The target was an excisionase-family DNA binding domain protein from Clostridia.

Target sequence: MRLGDLRDLPPFLTVEEAAELLRLKKRTAYDLVARGEIPSVRLGRFIRIPAASVIRMARLGELEEGGAGPEKHNS

Starting nanobody, numbered sequentially along the chain: QVQLQESGGGLVQAGGSLRLSCAASGTIFSILVMGWYRQAPGKERELVASINFLGIAEYADSVKGRFTISRDNAKNTVYLQMNSLKPEDTAVYYCAVLAVTSSSTGRLREYWGQGTQVTVSS

The two are predicted to dock like this:
């Protein structure tokens, strides 16, 4: 599989696009969206995943893995 | 602008174990997926294992139960624990990282390590 391409991520992803991006099986991605573990928004009747939310979660997940951080800071 | 430093490869007898490491450094805003691919001579590069920022891992069928991928997000480092190695696991192993290159722009880039040789003798 060729993986050298630079990609522009659309501002909103379908569930299938998010699955491909995060190397998830489609079924798993739908389950995670349904449980709120992947952020989603309603755009009309459709469910979409804001790319910025996924990117932010990835940064915050890096901070939270360091322990059971009980501190909640706004900012 | 991201550099990947792989380590842990080498020569091992069948049934043995190795642990590969790959540390990502440089200008990184966010890492979505880290993983390992391998390429044996005369074959196409294939995914071995990946792990995303949620901690969800995927494995090639040929390595399930023998290999374990893990991730230390504080160090931007991915590990591949390879147990019960077989001669068919012999390949160059490449670390790959799917990262966002700037703040919230959503521009993605895939970065690749130089590869580390794993050789499993019978």
């Amino acid at each position: 599989m060729r993986l050298g391409d630079l990609r522009d991520l659309p501002p909103f992803l379908t569930v299938e696009e998010a699955a491909e991006l995060l190397r998830l099986k489609k079924r798993t991605a739908y389950d995670l969206v349904a449980r709120g573990e992947i952020p989603s928004v309603r755009l009309g009747r459709f469910i979409r995943i804001p790319a910025a939310s996924v990117i932010r979660m990835a940064r915050l997940g890096e901070l939270e893995e360091g322990g059971a951080g009980p501190e909640k800071h706004n900012s | 602008q991201v550099q990947l430093q792989e380590s842990g490869g080498g020569l091992v007898q069948a049934g043995g174990s190795l642990r590969l490491s790959c540390a990502a450094s440089g200008t990184i805003f966010s890492i979505l997926v880290m993983g390992w691919y391998r390429q044996a001579p005369g074959k196409e590069r294939e995914l071995v294992a990946s792990i995303n920022f949620l901690g969800i891992a995927e494995y090639a069928d040929s390595v399930k139960g023998r290999f374990t991928i893990s991730r230390d997000n504080a160090k931007n480092t991915v590990y591949l624990q390879m147990n019960s190695l077989k001669p068919e696991d012999t390949a160059v192993y490449y670390c790959a990282v799917l990262a966002v290159t700037s703040s919230s722009t959503g521009r993605l880039r895939e970065y690749w390590g130089q590869g580390t040789q794993v050789t499993v003798s019978s």

All structures and changes in binding described here came from computation, not from experiment.

## Step 1: L32->I/E110->Y

In the starting nanobody, L32 in CDR1 rested against target L21, and E110 in CDR3 lay on target L3. The pair of edits was predicted to improve binding and became the parent sequence.

I32 kept the L21 contact, while Y110 only grazed target R23. Binder S50 gained a hydrogen bond to R23, and binder L54 lost touch with target I38. These small changes offered no clear explanation for the gain.

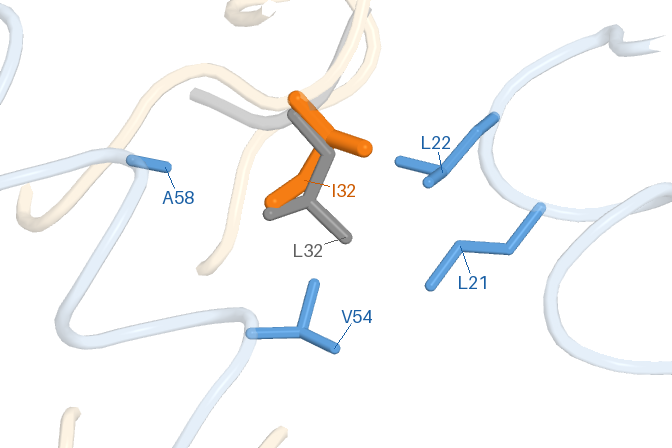
L32->I near target L21, L22, V54 and A58, with the old side chain in gray, the new one in orange and target residues in blue. Here and below, any dashes link polar atoms that lie close in one sampled model; the description keeps to bonds found in a majority of the models.

## Step 2: F29->Y/G106->H

F29 in CDR1 lay against target I55 and R59, and G106 in CDR3 made a backbone hydrogen bond with target L9. This variant outperformed the parent sequence in silico, and both edits were carried forward.

Y29 reproduced the phenylalanine's contacts. H106 kept the backbone bond and added packing against target L9, A51, A52 and I55. Binder R109 and Y110 also reached target D5, although the S50 hydrogen bond disappeared. Covering more nonpolar surface may have helped, but neither edit was tested alone.

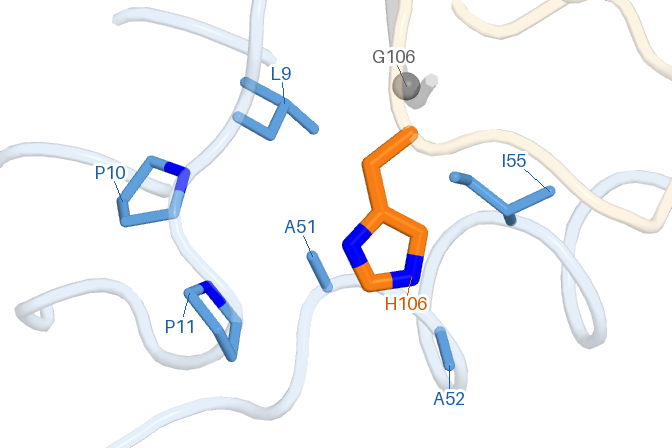
G106->H beside target L9, P10, P11, A51, A52 and I55.

## Step 3: S30->R/R109->Y/Y110->E

S30 hydrogen-bonded to the backbone of target I55 and sat against A58 and R59. In CDR3, R109 touched target D5 and L6, and Y110 paired with the D5 backbone. The combination was computed to be highly unfavorable.

No reliable binding pose emerged. Arginine near target R59 and glutamate near target D5 could both have met like charges, though that remained speculation.

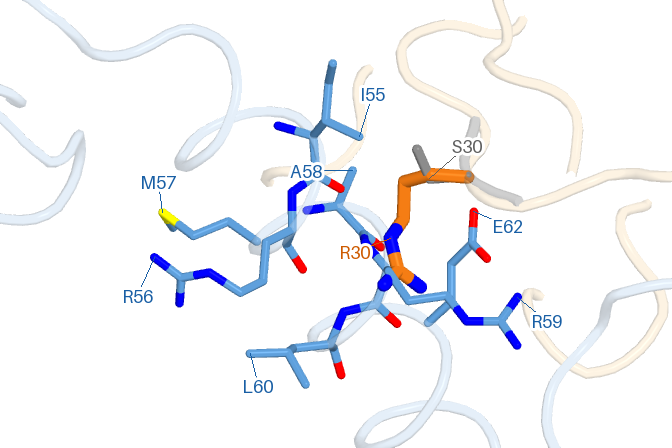
S30->R laid onto the earlier pose, near target I55, A58 and R59.

## Step 4: V33->D/H106->G

V33 in CDR1 nestled against target L22 and R23, while H106 covered target L9, A51, A52 and I55. These edits were expected to reduce affinity sharply.

The complex could not be modelled with confidence. Burying aspartate's charge against a leucine would plausibly be costly, even with an arginine nearby, but the histidine side chain was removed at the same time.

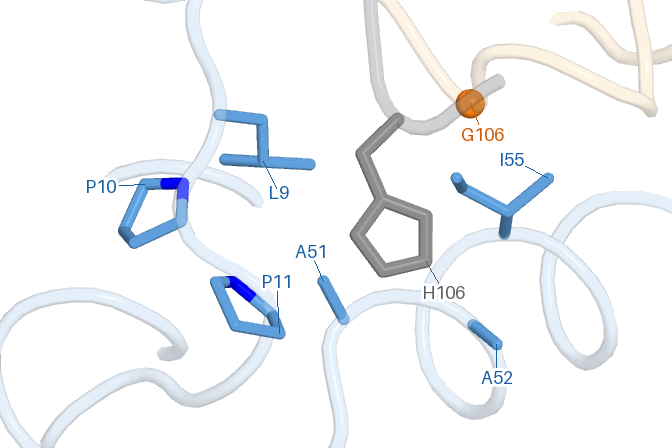
H106->G beside target L9, A51, A52 and I55.

## Step 5: Y29->F/F53->T

Y29 contacted target I55 and R59, and F53 in CDR2 sat among target L22, V54, M57 and A58. The variant badly underperformed in silico, with no dependable pose.

Phenylalanine at 29 had already made the same contacts as tyrosine, so F53->T was the likelier cause. A small, polar threonine probably could not fill a hydrophobic patch that accommodated a whole aromatic ring.

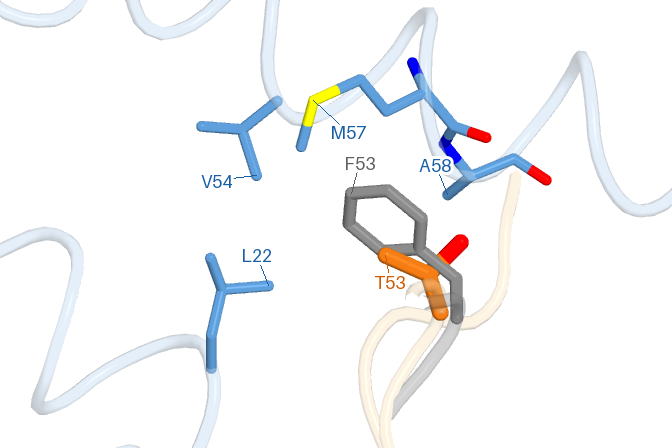
F53->T among target L22, V54, M57 and A58.

## Step 6: L54->V/S102->F/Y111->F

L54 in CDR2 only brushed target L22, L32, E37, I38 and M57, and the CDR3 residues S102 and Y111 had no lasting contact. The three edits were predicted to impair binding severely.

None of the new side chains engaged the target. The nanobody shifted, and its R109 left target D5. Direct contacts did little to explain so large a drop; altered loop shape was one possibility.

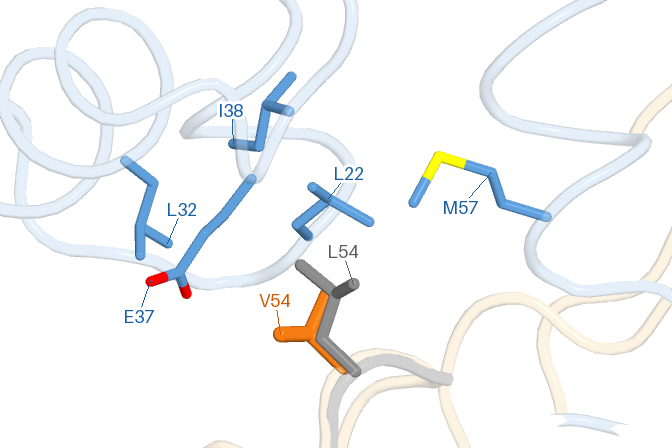
L54->V near target L22, L32, E37, I38 and M57.

## Step 7: E58->I/R109->S

E58 in CDR2 formed a salt bridge with target R23, and R109 leaned on target D5 and L6. Affinity was expected to fall steeply with these replacements.

I58 touched target R23 and L24 but could not pair with the charge, and S109 made no stable contact. Binder K64 came close to the similarly charged target K25, and the hydrogen bonds from binder S30 and Y110 vanished. Both the lost salt bridge and the smaller side chain at 109 may have mattered.

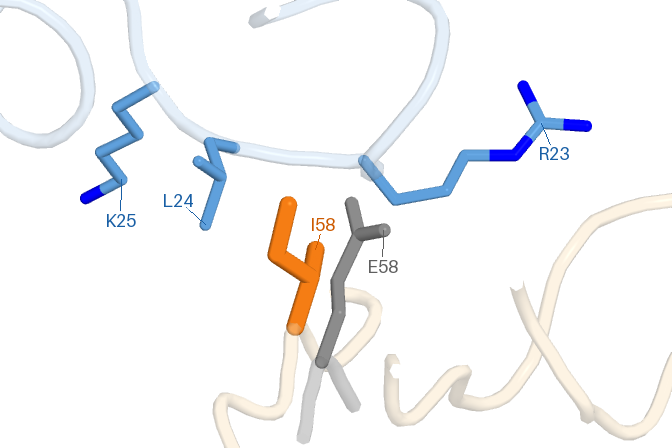
E58->I next to target R23, L24 and K25.

## Step 8: S30->R/R109->Y

This repeated step 3 while leaving Y110 in place, again replacing the serine by target I55, A58 and R59 and the arginine by target D5 and L6. It underperformed the parent sequence in silico, though less severely than step 3.

In a shifted pose, R30 hydrogen-bonded to the backbone of target I55 and R56 but sat near the positive R59, and binder Y29 lost its hold on R59. Y109 lay on target L6. Crowding and repulsion at position 30 seemed the likelier problem.

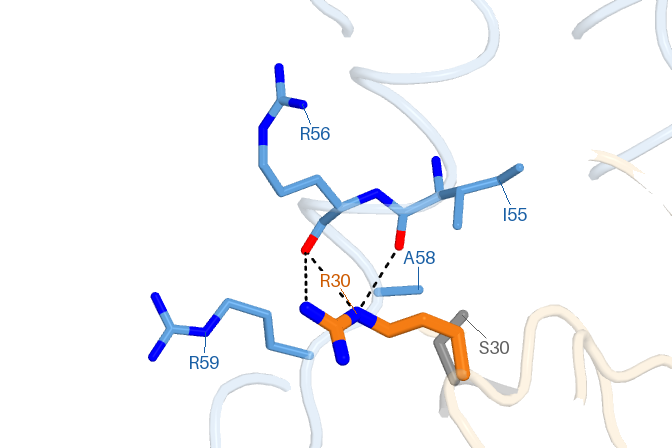
S30->R by target I55, R56, A58 and R59, with the old binder laid onto the new pose.

## Step 9: N52->R/F53->S/S102->T

N52 in CDR2 hydrogen-bonded to the backbone of target L22, F53 filled the adjoining hydrophobic patch, and S102 had no regular partner. The edits were computed to be strongly unfavorable.

The nanobody docked differently, with R52 against target L6 and A58, S53 just reaching target R23, and T102 still free. Removing two neighboring anchors probably cost CDR2 its position.

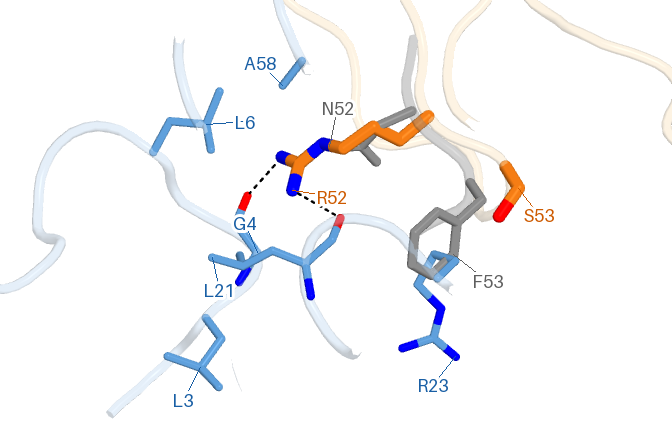
N52->R/F53->S near target L6, R23 and A58, with the old binder laid onto the new pose.

## Step 10: G26->Q/N52->F

G26 in CDR1 made no persistent contact, whereas N52 supplied the hydrogen bond to target L22. This pair was predicted to impair binding.

Q26 stayed off the target. F52 packed against target L6, L21, L22, V54 and A58, but in a different binding mode. The broad hydrophobic contact apparently did not make up for leaving the original arrangement, though losing a flexible glycine could also have contributed.

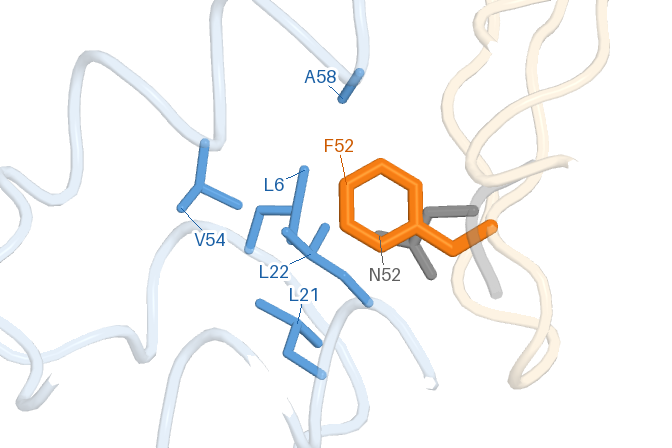
N52->F among target L6, L21, L22, V54 and A58, with the old binder laid onto the new pose.

## Step 11: S30->Q/S50->N/R107->I

S30 bonded to the target I55 backbone, and S50 in CDR2 skimmed target R23. R107 in CDR3 lay on target L6 and formed a salt bridge with D8. In silico, the variant underperformed by a wide margin.

Q30 bonded to the backbone of target R59 instead, N50 still skimmed R23, and I107 hardly reached target R7 and D8. Binder Y110 gained a hydrogen bond to R23, but binder E58 lost its salt bridge there. The disappearance of both charge pairs was a plausible cause.

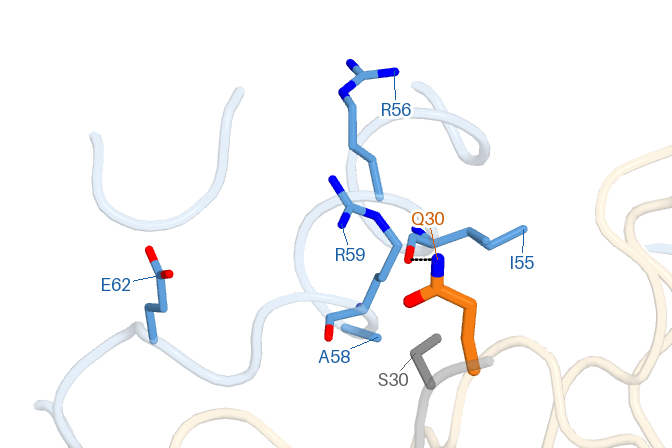
S30->Q beside target I55, R56, A58, R59 and E62.

## Step 12: F53->S/I56->G

F53 occupied the patch of target L22, V54, M57 and A58, and I56, also in CDR2, rested on target L24. Shrinking both was expected to reduce affinity greatly.

The binding mode changed: S53 hydrogen-bonded to the target L22 backbone and touched R23, while G56 contacted nothing consistently. One new polar bond was probably a poor exchange for two hydrophobic side chains.

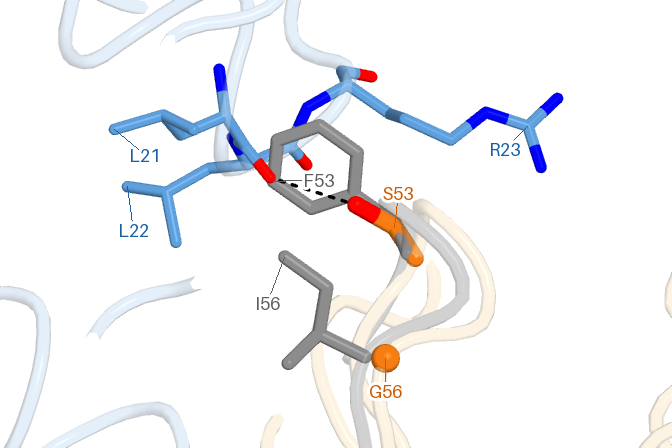
F53->S/I56->G near target L21, L22 and R23, with the old binder laid onto the new pose.

## Step 13: F53->I/E58->L/R107->W

These edits replaced the ring in the target's L22 patch and the residues forming salt bridges with target R23 and D8. Binding was predicted to be heavily impaired, and no trustworthy pose was found.

All three replacements were hydrophobic, which suggested that nonpolar bulk could not stand in for matched shape and charge. Their separate effects could not be resolved.

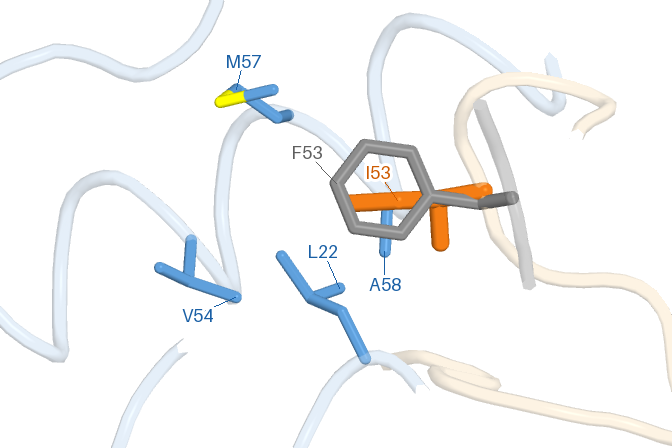
F53->I among target L22, V54, M57 and A58.

## Step 14: H106->L/Y110->E

H106 packed against target L9, A51, A52 and I55, and Y110 shared a backbone hydrogen bond with target D5. Predicted binding was essentially unchanged, so the parent sequence stayed.

L106 kept the backbone bond to L9 and covered target L9, P11, A51 and A52, while E110 returned to target L3. Binder S30 and I32 picked up packing on I55. Leucine seemed a workable substitute on this nonpolar surface, and glutamate at 110 was evidently tolerable in this setting.

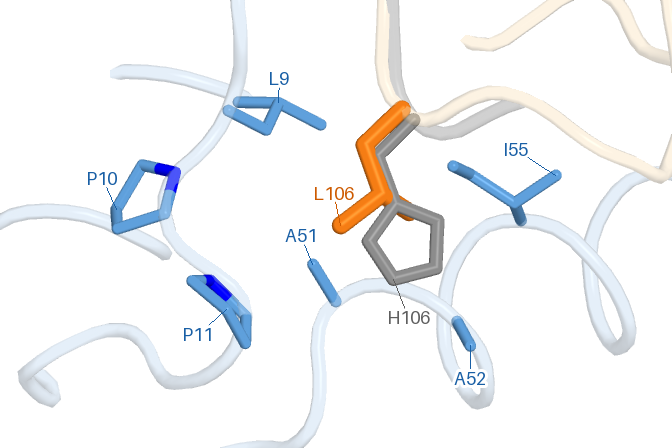
H106->L beside target L9, P11, A51, A52 and I55.

## Step 15: Y29->G/H106->G

Y29 lay on target I55 and R59, and H106 met I55 as well as L9, A51 and A52. Without either side chain, the variant performed about as well as the parent sequence in silico and was not adopted.

The pose shifted and G29 lost contact, but G106 retained its backbone bond to target L9. The contacts did not explain why so much packing could be spared. Neither ring appeared essential here, which pointed toward V33->D as the main problem in step 4.

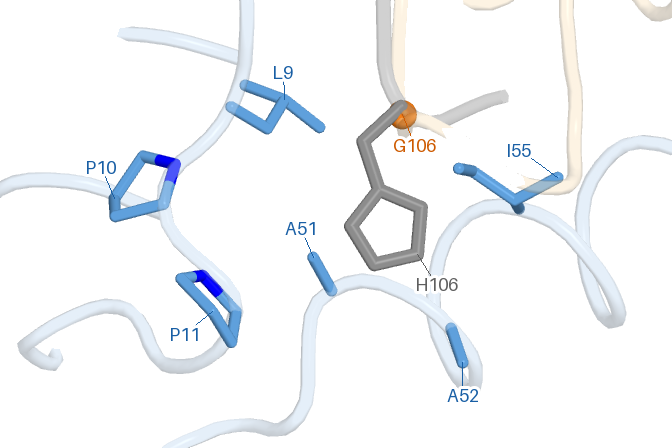
H106->G beside target L9, P10, P11, A51, A52 and I55.

## Step 16: I32->L/L98->R/R109->Y

I32 touched target L21, L98 in CDR3 only just reached the same residue, and R109 lay on target D5 and L6. These edits were expected to enhance affinity, and the variant became the parent sequence.

R98 formed a salt bridge with target E20 and hydrogen bonds to the backbone of E20 and L21, despite lying against the positive R23. The restored L32 contacted target L21, L22 and A58, and Y109 covered target L3 and L6. Binder L54, I56 and L108 also gained packing. Arginine's reach and the snugger hydrophobic fit were both plausible contributors.

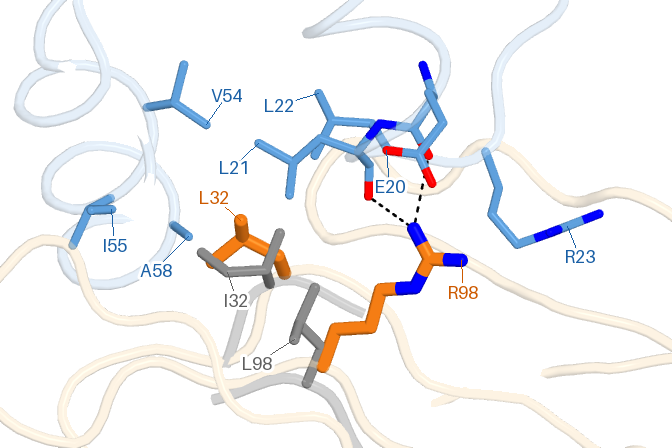
I32->L/L98->R near target E20, L21, L22, R23 and A58.

## Step 17: Y29->F/Y109->R

Y29 sat against target I55 and R59, and Y109 against target L3 and L6. Reverting both to their starting identities was computed to be very unfavorable.

The nanobody took up another orientation, with F29 on target L9 and P10 and R109 off the target. Both residues had been compatible with the original pose earlier, so their effect probably depended on the surrounding sequence.

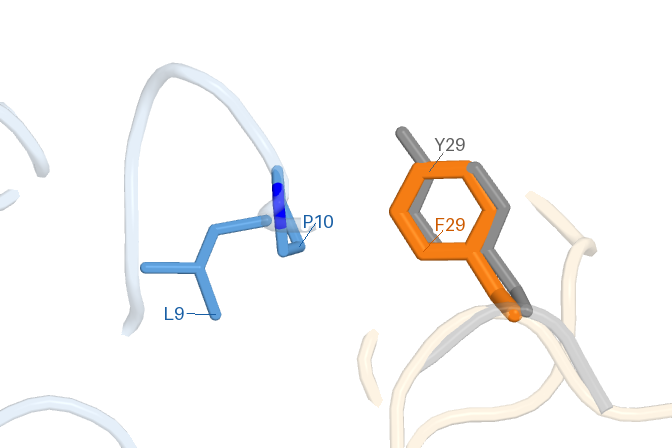
Y29->F by target L9 and P10, with the old binder laid onto the new pose.

## Step 18: N52->H/R107->G

N52 held the backbone of target L22, while R107 packed on target L6 and paired with D8. The double edit was predicted to impair binding substantially.

Neither replacement kept a stable contact. As the pose slid, binder Y29 and S30 lost their hydrogen bonds too. Removing polar anchors from two loops likely loosened the wider interface.

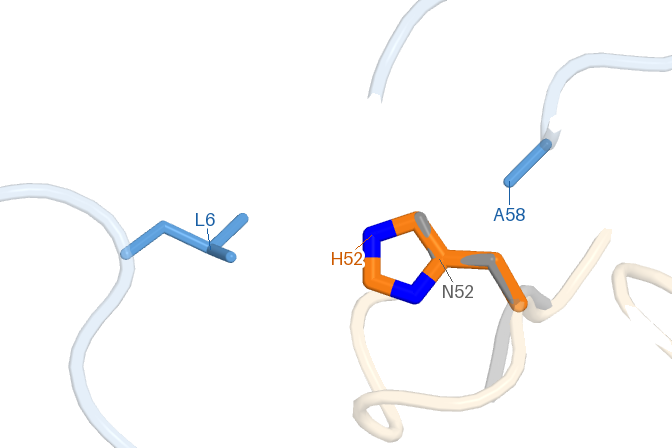
N52->H near target L6 and A58, with the old binder laid onto the new pose.

## Step 19: Y29->S/H106->G

Y29 contacted target I55 and R59, and H106 contacted target A51, A52 and I55. The variant underperformed in silico.

S29 made only glancing contact with target R59 and E62, and G106 kept just its backbone bond to target L9. Binder R98 also lost its salt bridge to target E20. The contrast with step 15 suggested that the value of these rings depended on context, although serine also differed from the glycine tried there.

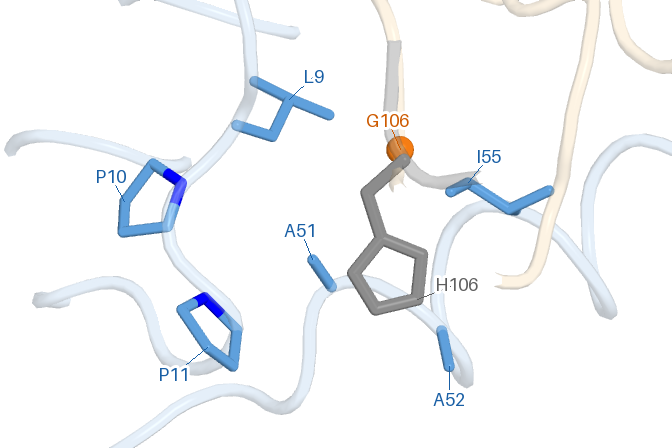
H106->G next to target L9, A51, A52 and I55.

## What the predictions favor

The best design came from step 16 and carried F29->Y/L98->R/G106->H/R109->Y/E110->Y relative to the start. It had a confidently modelled interface and was predicted to bind much better than the starting nanobody.

Final sequence: QVQLQESGGGLVQAGGSLRLSCAASGTIYSILVMGWYRQAPGKERELVASINFLGIAEYADSVKGRFTISRDNAKNTVYLQMNSLKPEDTAVYYCAVRAVTSSSTHRLYYYWGQGTQVTVSS

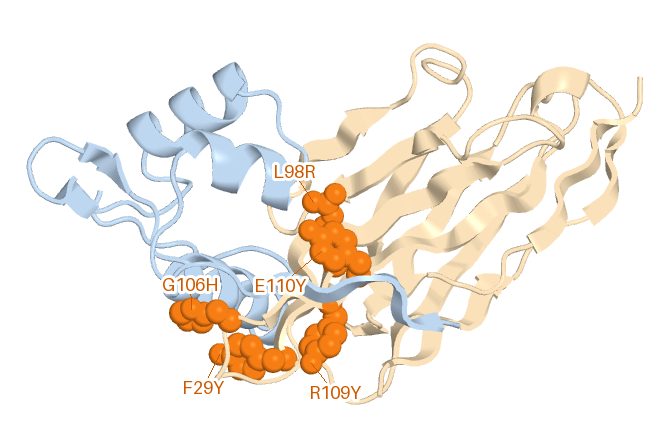
The final complex, with the target in pale blue, the binder in pale orange and side chains that differ from the start as orange spheres.

The predictions favored a hydrophobic center, with binder F53 on target L22, V54, M57 and A58, flanked by nonpolar L32, V33, L54 and I56. Around it they favored small polar residues that bond to the target backbone, S30 to I55 and N52 to L22. Three charge pairs completed the rim: binder E58 with target R23, R98 with E20, and R107 with D8.

CDR3 ran along the target's N-terminal stretch, with backbone hydrogen bonds from binder 106, 108, 110 and 112, and Y109 covering target L3 and L6. Rings at binder 29 and 106 added packing around target I55, but were not always needed.

The predictions argued against replacing binder F53 or N52, enlarging S30, putting an acid at 33, or giving up the salt bridges at 58 and 107. Every variant with one of those changes fared worse in silico, though each carried other edits too, so the evidence was strongest for F53, N52, S30 and R107, where several different replacements agreed.